# Shaping a nanobody against the carrier domain of gramicidin S synthase 1

We start with a 113-residue nanobody docked on the carrier domain of gramicidin S synthase 1, from Brevibacillus brevis. Structures and outcomes alike are computed, not measured, with binding predicted from a model's rating of the interface.

Target: APRNEIEETLVTIWQDVLGIEKIGIKDNFYALGGDSIKAIQVAARLHSYQLKLETKDLLKYPTIDQLVHYIKDSK

Starting design: QVQLQESGGGLVQPGGSLRLSCAASGTDFGIDSAGWYRQAPGKERELVASIFEYGNIDYAESVEGRFTISRDNVKNTLYLQMNSLKPEDTAMYYCRDFETDSWGQGTQVTVSS

Predicted complex (target, then binder):
Amino acid sequence: APRNEIEETLVTIWQDVLGIEKIGIKDNFYALGGDSIKAIQVAARLHSYQLKLETKDLLKYPTIDQLVHYIKDSK
Amino acid sequence: QVQLQESGGGLVQPGGSLRLSCAASGTDFGIDSAGWYRQAPGKERELVASIFEYGNIDYAESVEGRFTISRDNVKNTLYLQMNSLKPEDTAMYYCRDFETDSWGQGTQVTVSS
């Protein structure tokens, strides 16, 4: 389903950017060691999947669950 | 550049309470997305409480139900109410603004009988 594809993409990107294998969709980006530089990397990687995200969006929607809803709503 | 100053730390007995404050200056906006970290000697700094622009709040499992994060956008201040304190809560406590990655200097909390 489309929801699962966006969710899986975010999990994969967060795993790579944060260097963590275990990522829960309710985990807080900043609790996992996120910062403004890593937020830039996340946004840049999502761009290659034609998904729009700005780094400031992680200040509003810090979990994958919230980001999935935001990304779907902005389409 | 945001400047952050923590206060409110101290020595307290187990079961006691403390309220930490983090005053922010040097920005047009308050600290909208921010958190409290702690670092015990020899350990990595860990996020214990966070609050985000749209009001989402998250706590580390070890403090949930005992700590409460809040903010006052008029005073541009972040708070951490710490209840039912335990010796393992002993650490230097730091506030961090997530937008600018700015850190305060820290305030020491020591929980000892």

Numbering runs sequentially along each chain, without an antibody scheme. The nanobody's CDR2 lies across the target's Asn28, Tyr30 and the stretch from Leu59 to Pro62. CDR1 touches target Leu59, while CDR3 reaches Tyr30, Leu59 and Gly34 to Ser36. The binder's framework Leu47 rests on target Tyr30 and Ala31.

Each step makes two swaps in the current lead, the best design so far. Swapped residues are always the binder's, and the partners they touch are the target's.

## 1. Ser33Tyr and Ser50Asn

Ser33, in CDR1, sits against Leu59 and hydrogen-bonds to its backbone. Ser50, in CDR2, bonds to Asn28. Enlarging both gives a design that ranks far worse, with no reliable docking. Perhaps these sites leave little room beyond a serine.

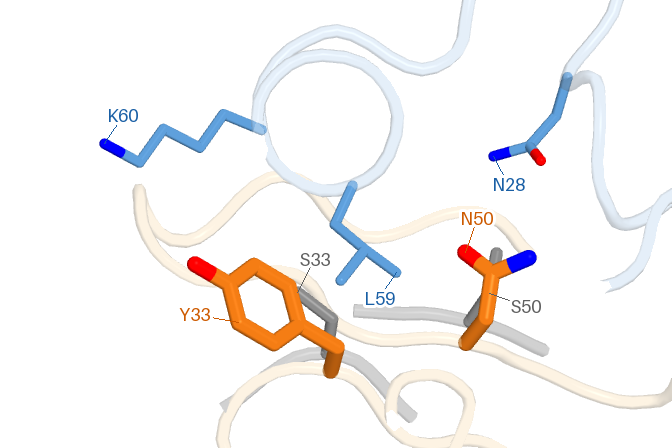
Ser33Tyr and Ser50Asn by target Asn28, Leu59 and Lys60, with old side chains gray, new ones orange and target residues blue. Throughout, dashed lines are the polar contacts of just the one model drawn; the text goes by what most predictions agree on, which may be fewer bonds.

## 2. Ser33Thr and Phe52Leu

Ser33, beside Leu59, gains a methyl group. Leucine replaces CDR2's Phe52, which nestles among Asn28, Tyr30, Leu59 and Pro62. The result is far inferior by the score, and its placement is uncertain. Leucine may not cover what the flat ring does, though threonine could also crowd its site.

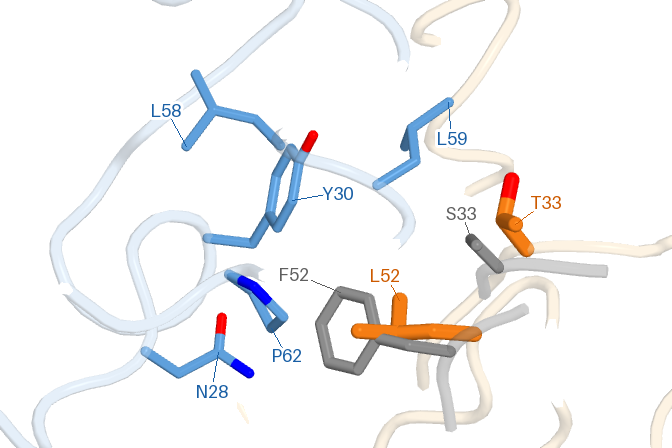
Phe52Leu and Ser33Thr near target Asn28, Tyr30, Leu59 and Pro62.

## 3. Phe52Val and Asp101Gly

Now valine takes Phe52's central seat. Glycine replaces CDR3's Asp101, which hydrogen-bonds to Ser36 and its backbone but lies near the like-charged Asp35. This ranks far worse, without a dependable pose. Any relief from repulsion is probably outweighed by lost packing and bonding.

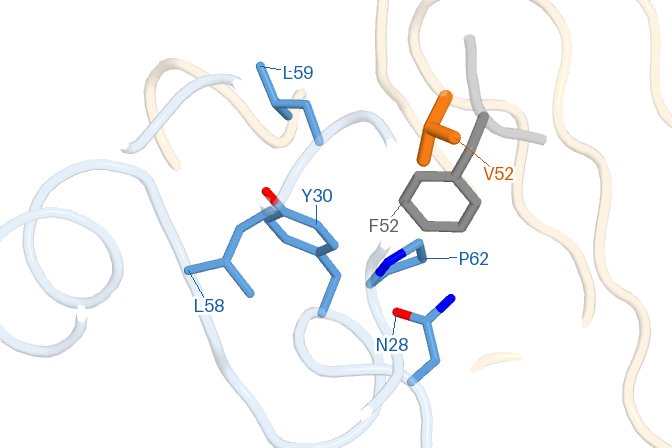
Phe52Val near target Asn28, Tyr30, Leu59 and Pro62.

## 4. Ser50Asp and Asn56Gln

In CDR2, Ser50 bonds to Asn28 and Asn56 to Gln66. The variant is far inferior by the score, and no convincing complex forms in the model. Both replacements are polar but longer, which could spoil the hydrogen-bond geometry.

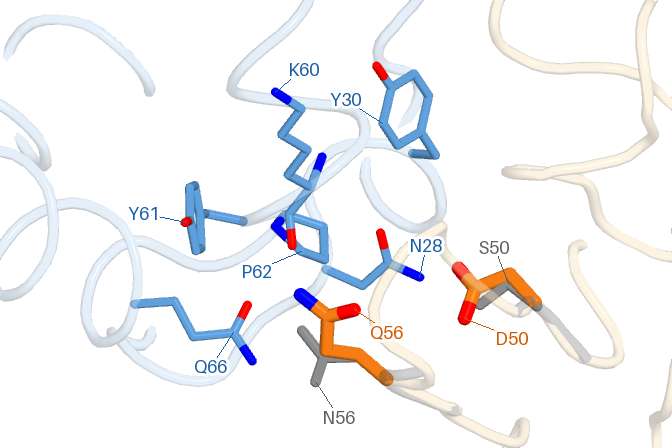
Asn56Gln and Ser50Asp, overlaid on the earlier pose, near target Asn28, Pro62 and Gln66.

## 5. Asp58Gln and Arg96Tyr

CDR2's Asp58 supplies another bond to Asn28, while CDR3's Arg96 reaches the backbone of Gly34. With both charges removed, the design ranks far worse and has no trustworthy pose. Disturbing two polar anchors at once may be too much.

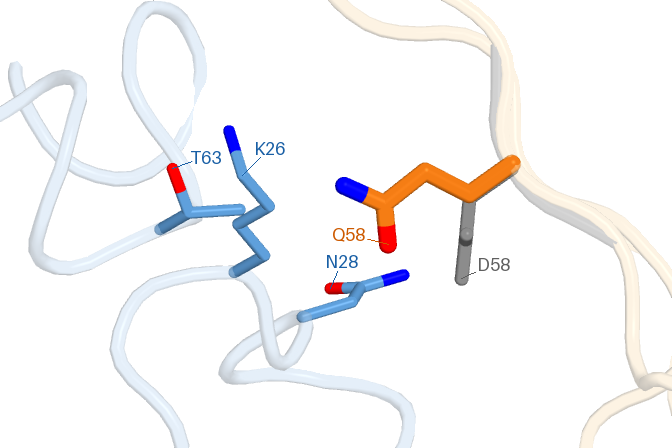
Asp58Gln, overlaid on the earlier pose, near target Lys26, Asn28 and Thr63.

## 6. Ser33Asn and Glu99Leu

Ser33 and CDR3's Glu99 both lean on Leu59, the serine also bonding to its backbone. This pair ranks worse. Asn33 keeps the packing but loses the bond, and Leu99 only grazes Ser36 and Leu59.

The binder shifts: its Tyr37 and Asn56 bond to the backbones of target Tyr30 and Lys60, respectively, and its Asp101 meets Asp35. Apparently these gains cannot offset the looser hold on Leu59.

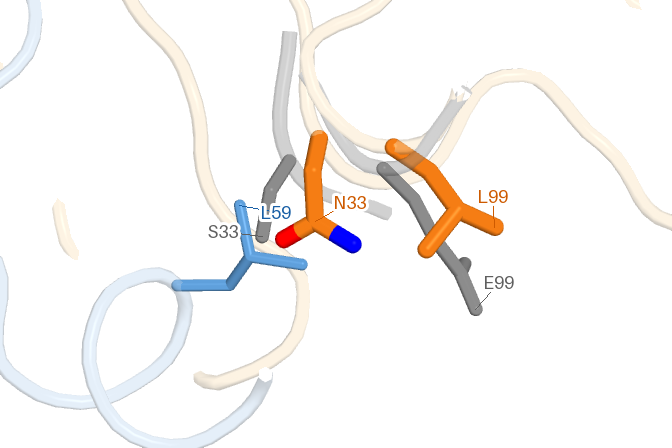
Ser33Asn and Glu99Leu beside target Leu59.

## 7. Phe29Asp and Ser33Asn

Phe29, in CDR1, has no lasting contact with the target, whereas Ser33 holds Leu59. By the score, the variant is inferior. Asp29 finds no steady partner either, the pose moves, and binder Asn56 again reaches the Lys60 backbone. Asn33 once more touches Leu59 without bonding, so that missing bond is a plausible cause.

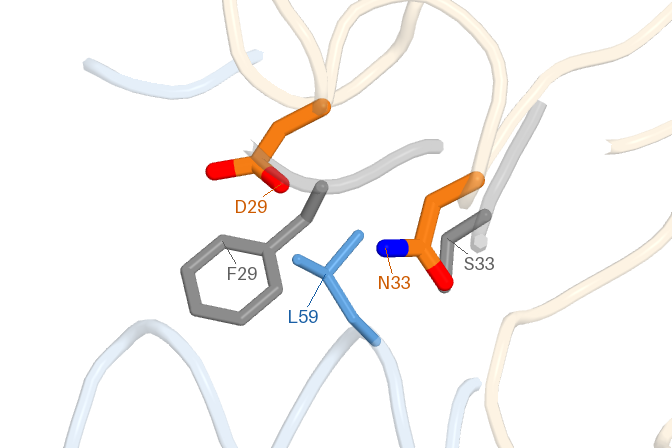
Ser33Asn and Phe29Asp, with target Leu59.

## 8. Glu53Met and Asp101Gly

Glu53, in CDR2, pairs backbone to backbone with Leu59 and rests on Lys60, while Asp101 grips Ser36. The design ranks far worse and fails to settle into a clear pose. Methionine could keep the backbone bond, but it drops a negative charge beside a lysine, and glycine has no side chain to offer Ser36.

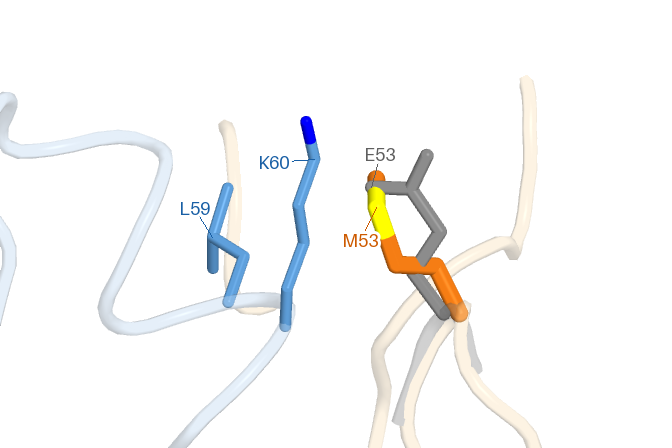
Glu53Met, overlaid on the earlier pose, beside target Leu59 and Lys60.

## 9. Tyr54Glu and Asp101Leu

CDR2's Tyr54 lies against Lys60 and Tyr61, and Asp101 bonds to Ser36. Here the ranking is worse. Glu54 keeps both neighbours, while Leu101 touches Asp35 and Ile37 but gives up the Ser36 bonds. Nonpolar contact may be a poor substitute for those bonds, though glutamate could share the blame.

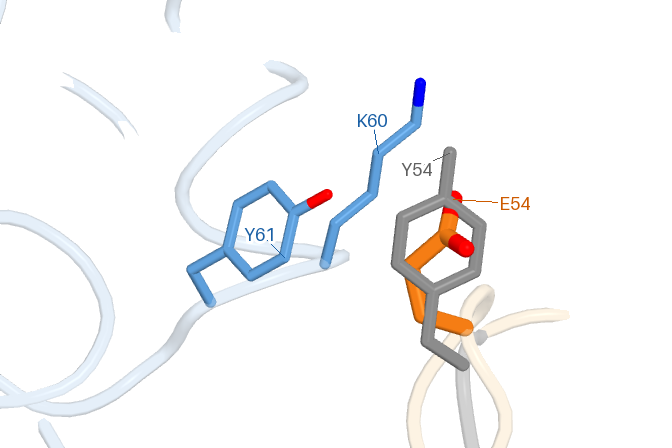
Tyr54Glu beside target Lys60 and Tyr61.

## 10. Tyr54Ile and Arg96Gln

Isoleucine replaces the ring on Lys60 and Tyr61, and glutamine replaces the arginine bonded to Gly34. This design ranks better, so both swaps carry forward into the current lead.

Ile54 retains both contacts, while Gln96 has no steady partner. The pose shifts, and binder Asn56 bonds to the Lys60 backbone, as it also did in two inferior variants. A compact hydrophobic side chain may sit better on the lysine's carbon chain and the tyrosine ring, but neither swap is tested alone.

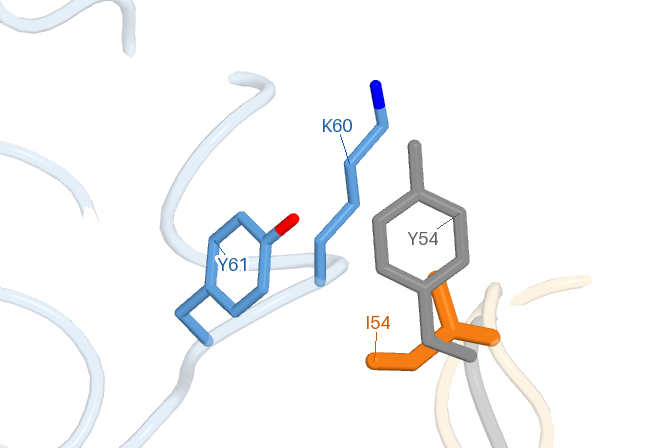
Tyr54Ile beside target Lys60 and Tyr61.

## 11. Phe98Ile and Asp101Ser

In CDR3, Phe98 lies on Tyr30, and Asp101 both bonds to and presses against Ser36. The variant is far inferior to the current lead by the score, with its docking unresolved. Isoleucine gives up aromatic contact, and serine may be too short or too weak an acceptor to replace the carboxylate.

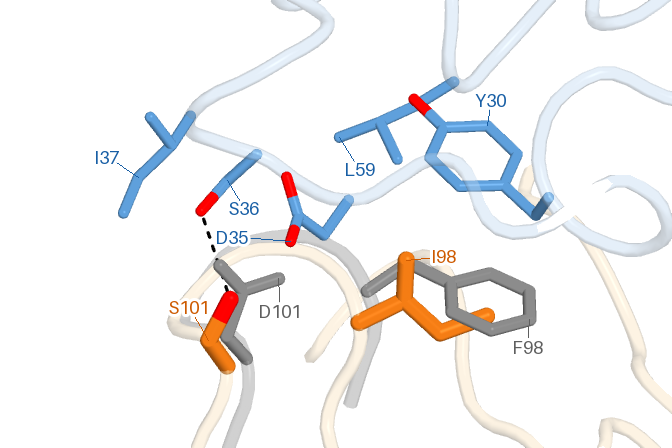
Asp101Ser and Phe98Ile near target Tyr30, Asp35 and Ser36.

## 12. Phe52Val and Asp101Tyr

Phe52 shrinks in its cradle of Asn28, Tyr30, Leu59 and Pro62, while Asp101 grows beside Ser36. This ranks far worse, leaving no credible pose. Valine plausibly leaves a gap, and tyrosine is unlikely to reproduce aspartate's bonds.

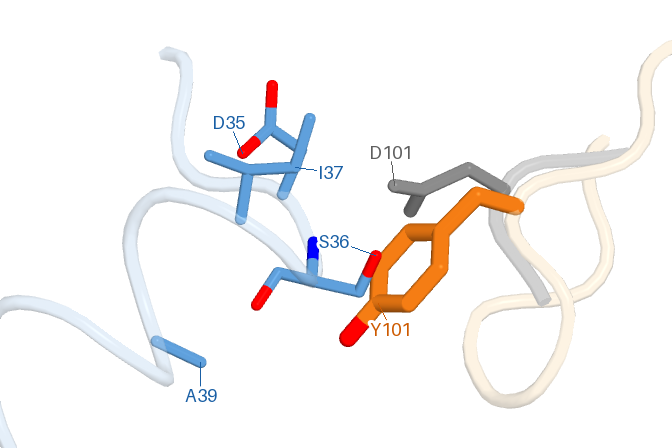
Asp101Tyr, overlaid on the earlier pose, near target Asp35, Ser36 and Ile37.

## 13. Phe52Trp and Ile54Trp

Two tryptophans enter CDR2, one at Phe52's site between Tyr30 and Leu59, the other where Ile54 meets Lys60 and Tyr61. By the score the design is far inferior, and it cannot be placed with confidence. Either double ring could be too bulky.

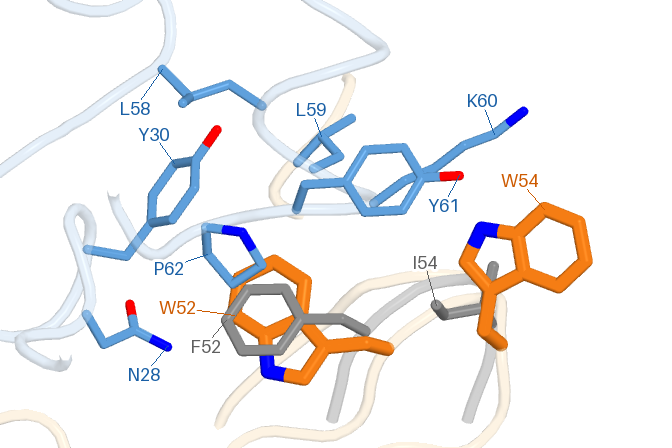
Phe52Trp and Ile54Trp among target Tyr30, Leu59, Lys60, Tyr61 and Pro62.

## 14. Ser33Asn and Ile54Phe

Asparagine replaces the serine bonded to Leu59, and a ring replaces Ile54 against Lys60 and Tyr61. The pair ranks far worse, with no reliable docking. Asn33 lacked that bond in earlier steps, and phenylalanine may undo whatever isoleucine contributes.

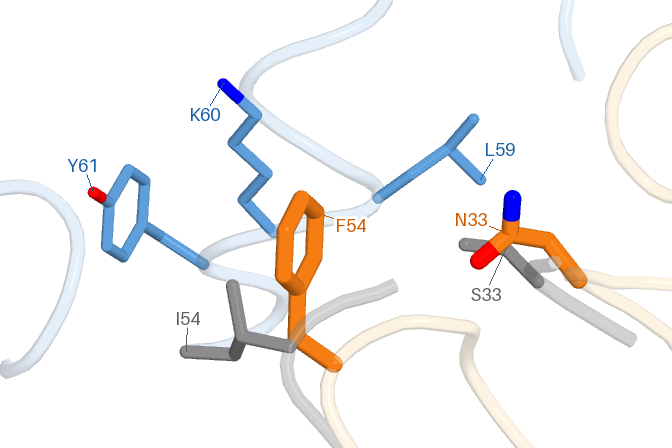
Ile54Phe and Ser33Asn near target Leu59, Lys60 and Tyr61.

## 15. Glu53Met and Glu99Leu

Glu53 contacts Leu59 and Lys60, and Glu99 leans on Leu59. Making both hydrophobic proves far inferior by the score, and the pose becomes uncertain. The acids may complement nearby Lys60, although neither shows a salt bridge.

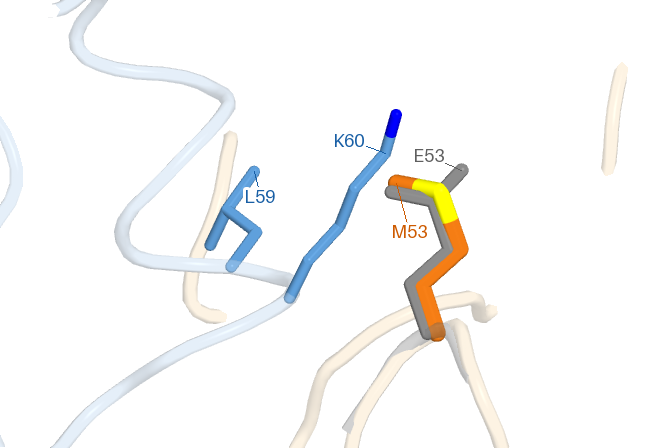
Glu53Met, overlaid on the earlier pose, beside target Leu59 and Lys60.

## 16. Phe29Asp and Gln96Arg

Neither Phe29 nor Gln96 touches the target steadily in the current lead. The variant ranks better, and both swaps are kept.

Arg96 regains its bond to the Gly34 backbone, binder Tyr37 bonds to the Tyr30 backbone, and binder Asp101 rests against Asp35. Arginine's long reach to a backbone carbonyl is a plausible reason. Asp29 still has no steady partner, so the contacts cannot explain any part it plays.

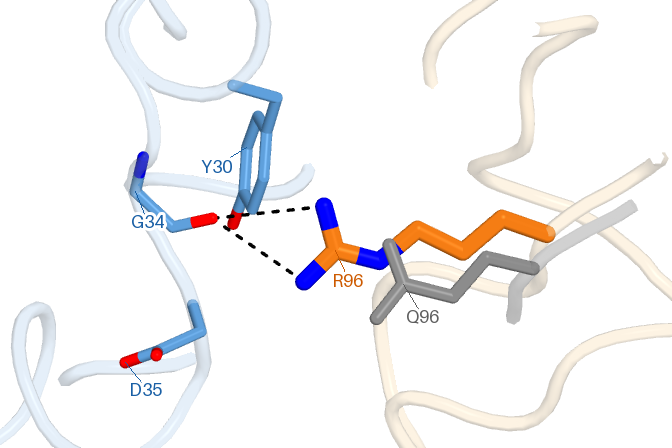
Gln96Arg near target Tyr30, Gly34 and Asp35.

## What this target wants

The design from step 16 is the best overall. It differs from the start only by Phe29Asp and Tyr54Ile, yet it ranks far better, with moderate confidence in its predicted interface.

Final design: QVQLQESGGGLVQPGGSLRLSCAASGTDDGIDSAGWYRQAPGKERELVASIFEIGNIDYAESVEGRFTISRDNVKNTLYLQMNSLKPEDTAMYYCRDFETDSWGQGTQVTVSS

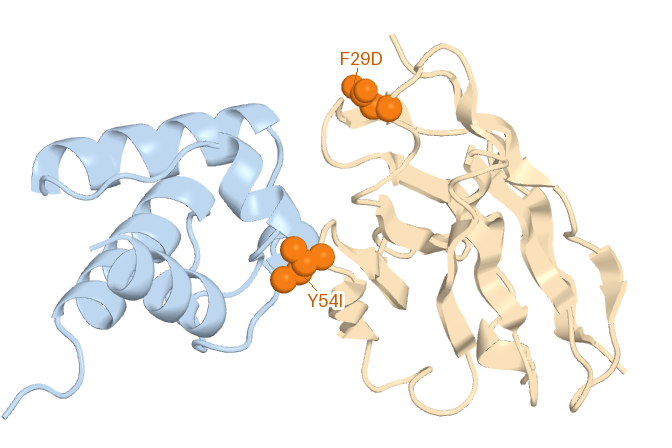
The final complex, with the target pale blue, the binder pale orange and side chains that differ from the start as orange spheres.

Because swaps come in pairs, each preference is an inference. The predictions favor a hydrophobic centre: binder Phe52 among target Asn28, Tyr30, Leu59 and Pro62, binder Phe98 and Leu47 on Tyr30, and a compact Ile54 on Lys60 and Tyr61.

Around that centre, they favor well-placed hydrogen bonds. The binder's small Ser33 and the backbone of its Glu53 hold target Leu59, while its Ser50 and Asp58 share Asn28. Binder Tyr37, Asn56 and Arg96 reach the backbones of target Tyr30, Lys60 and Gly34, respectively. Binder Asp101 holds Ser36, and every variant replacing it ranks lower, despite the like charge on target Asp35.

The predictions argue against enlarging the binder's serines at 33 and 50, resizing Phe52, putting a bulky ring at 54, or trading the acids at 53, 99 and 101 for hydrophobic side chains.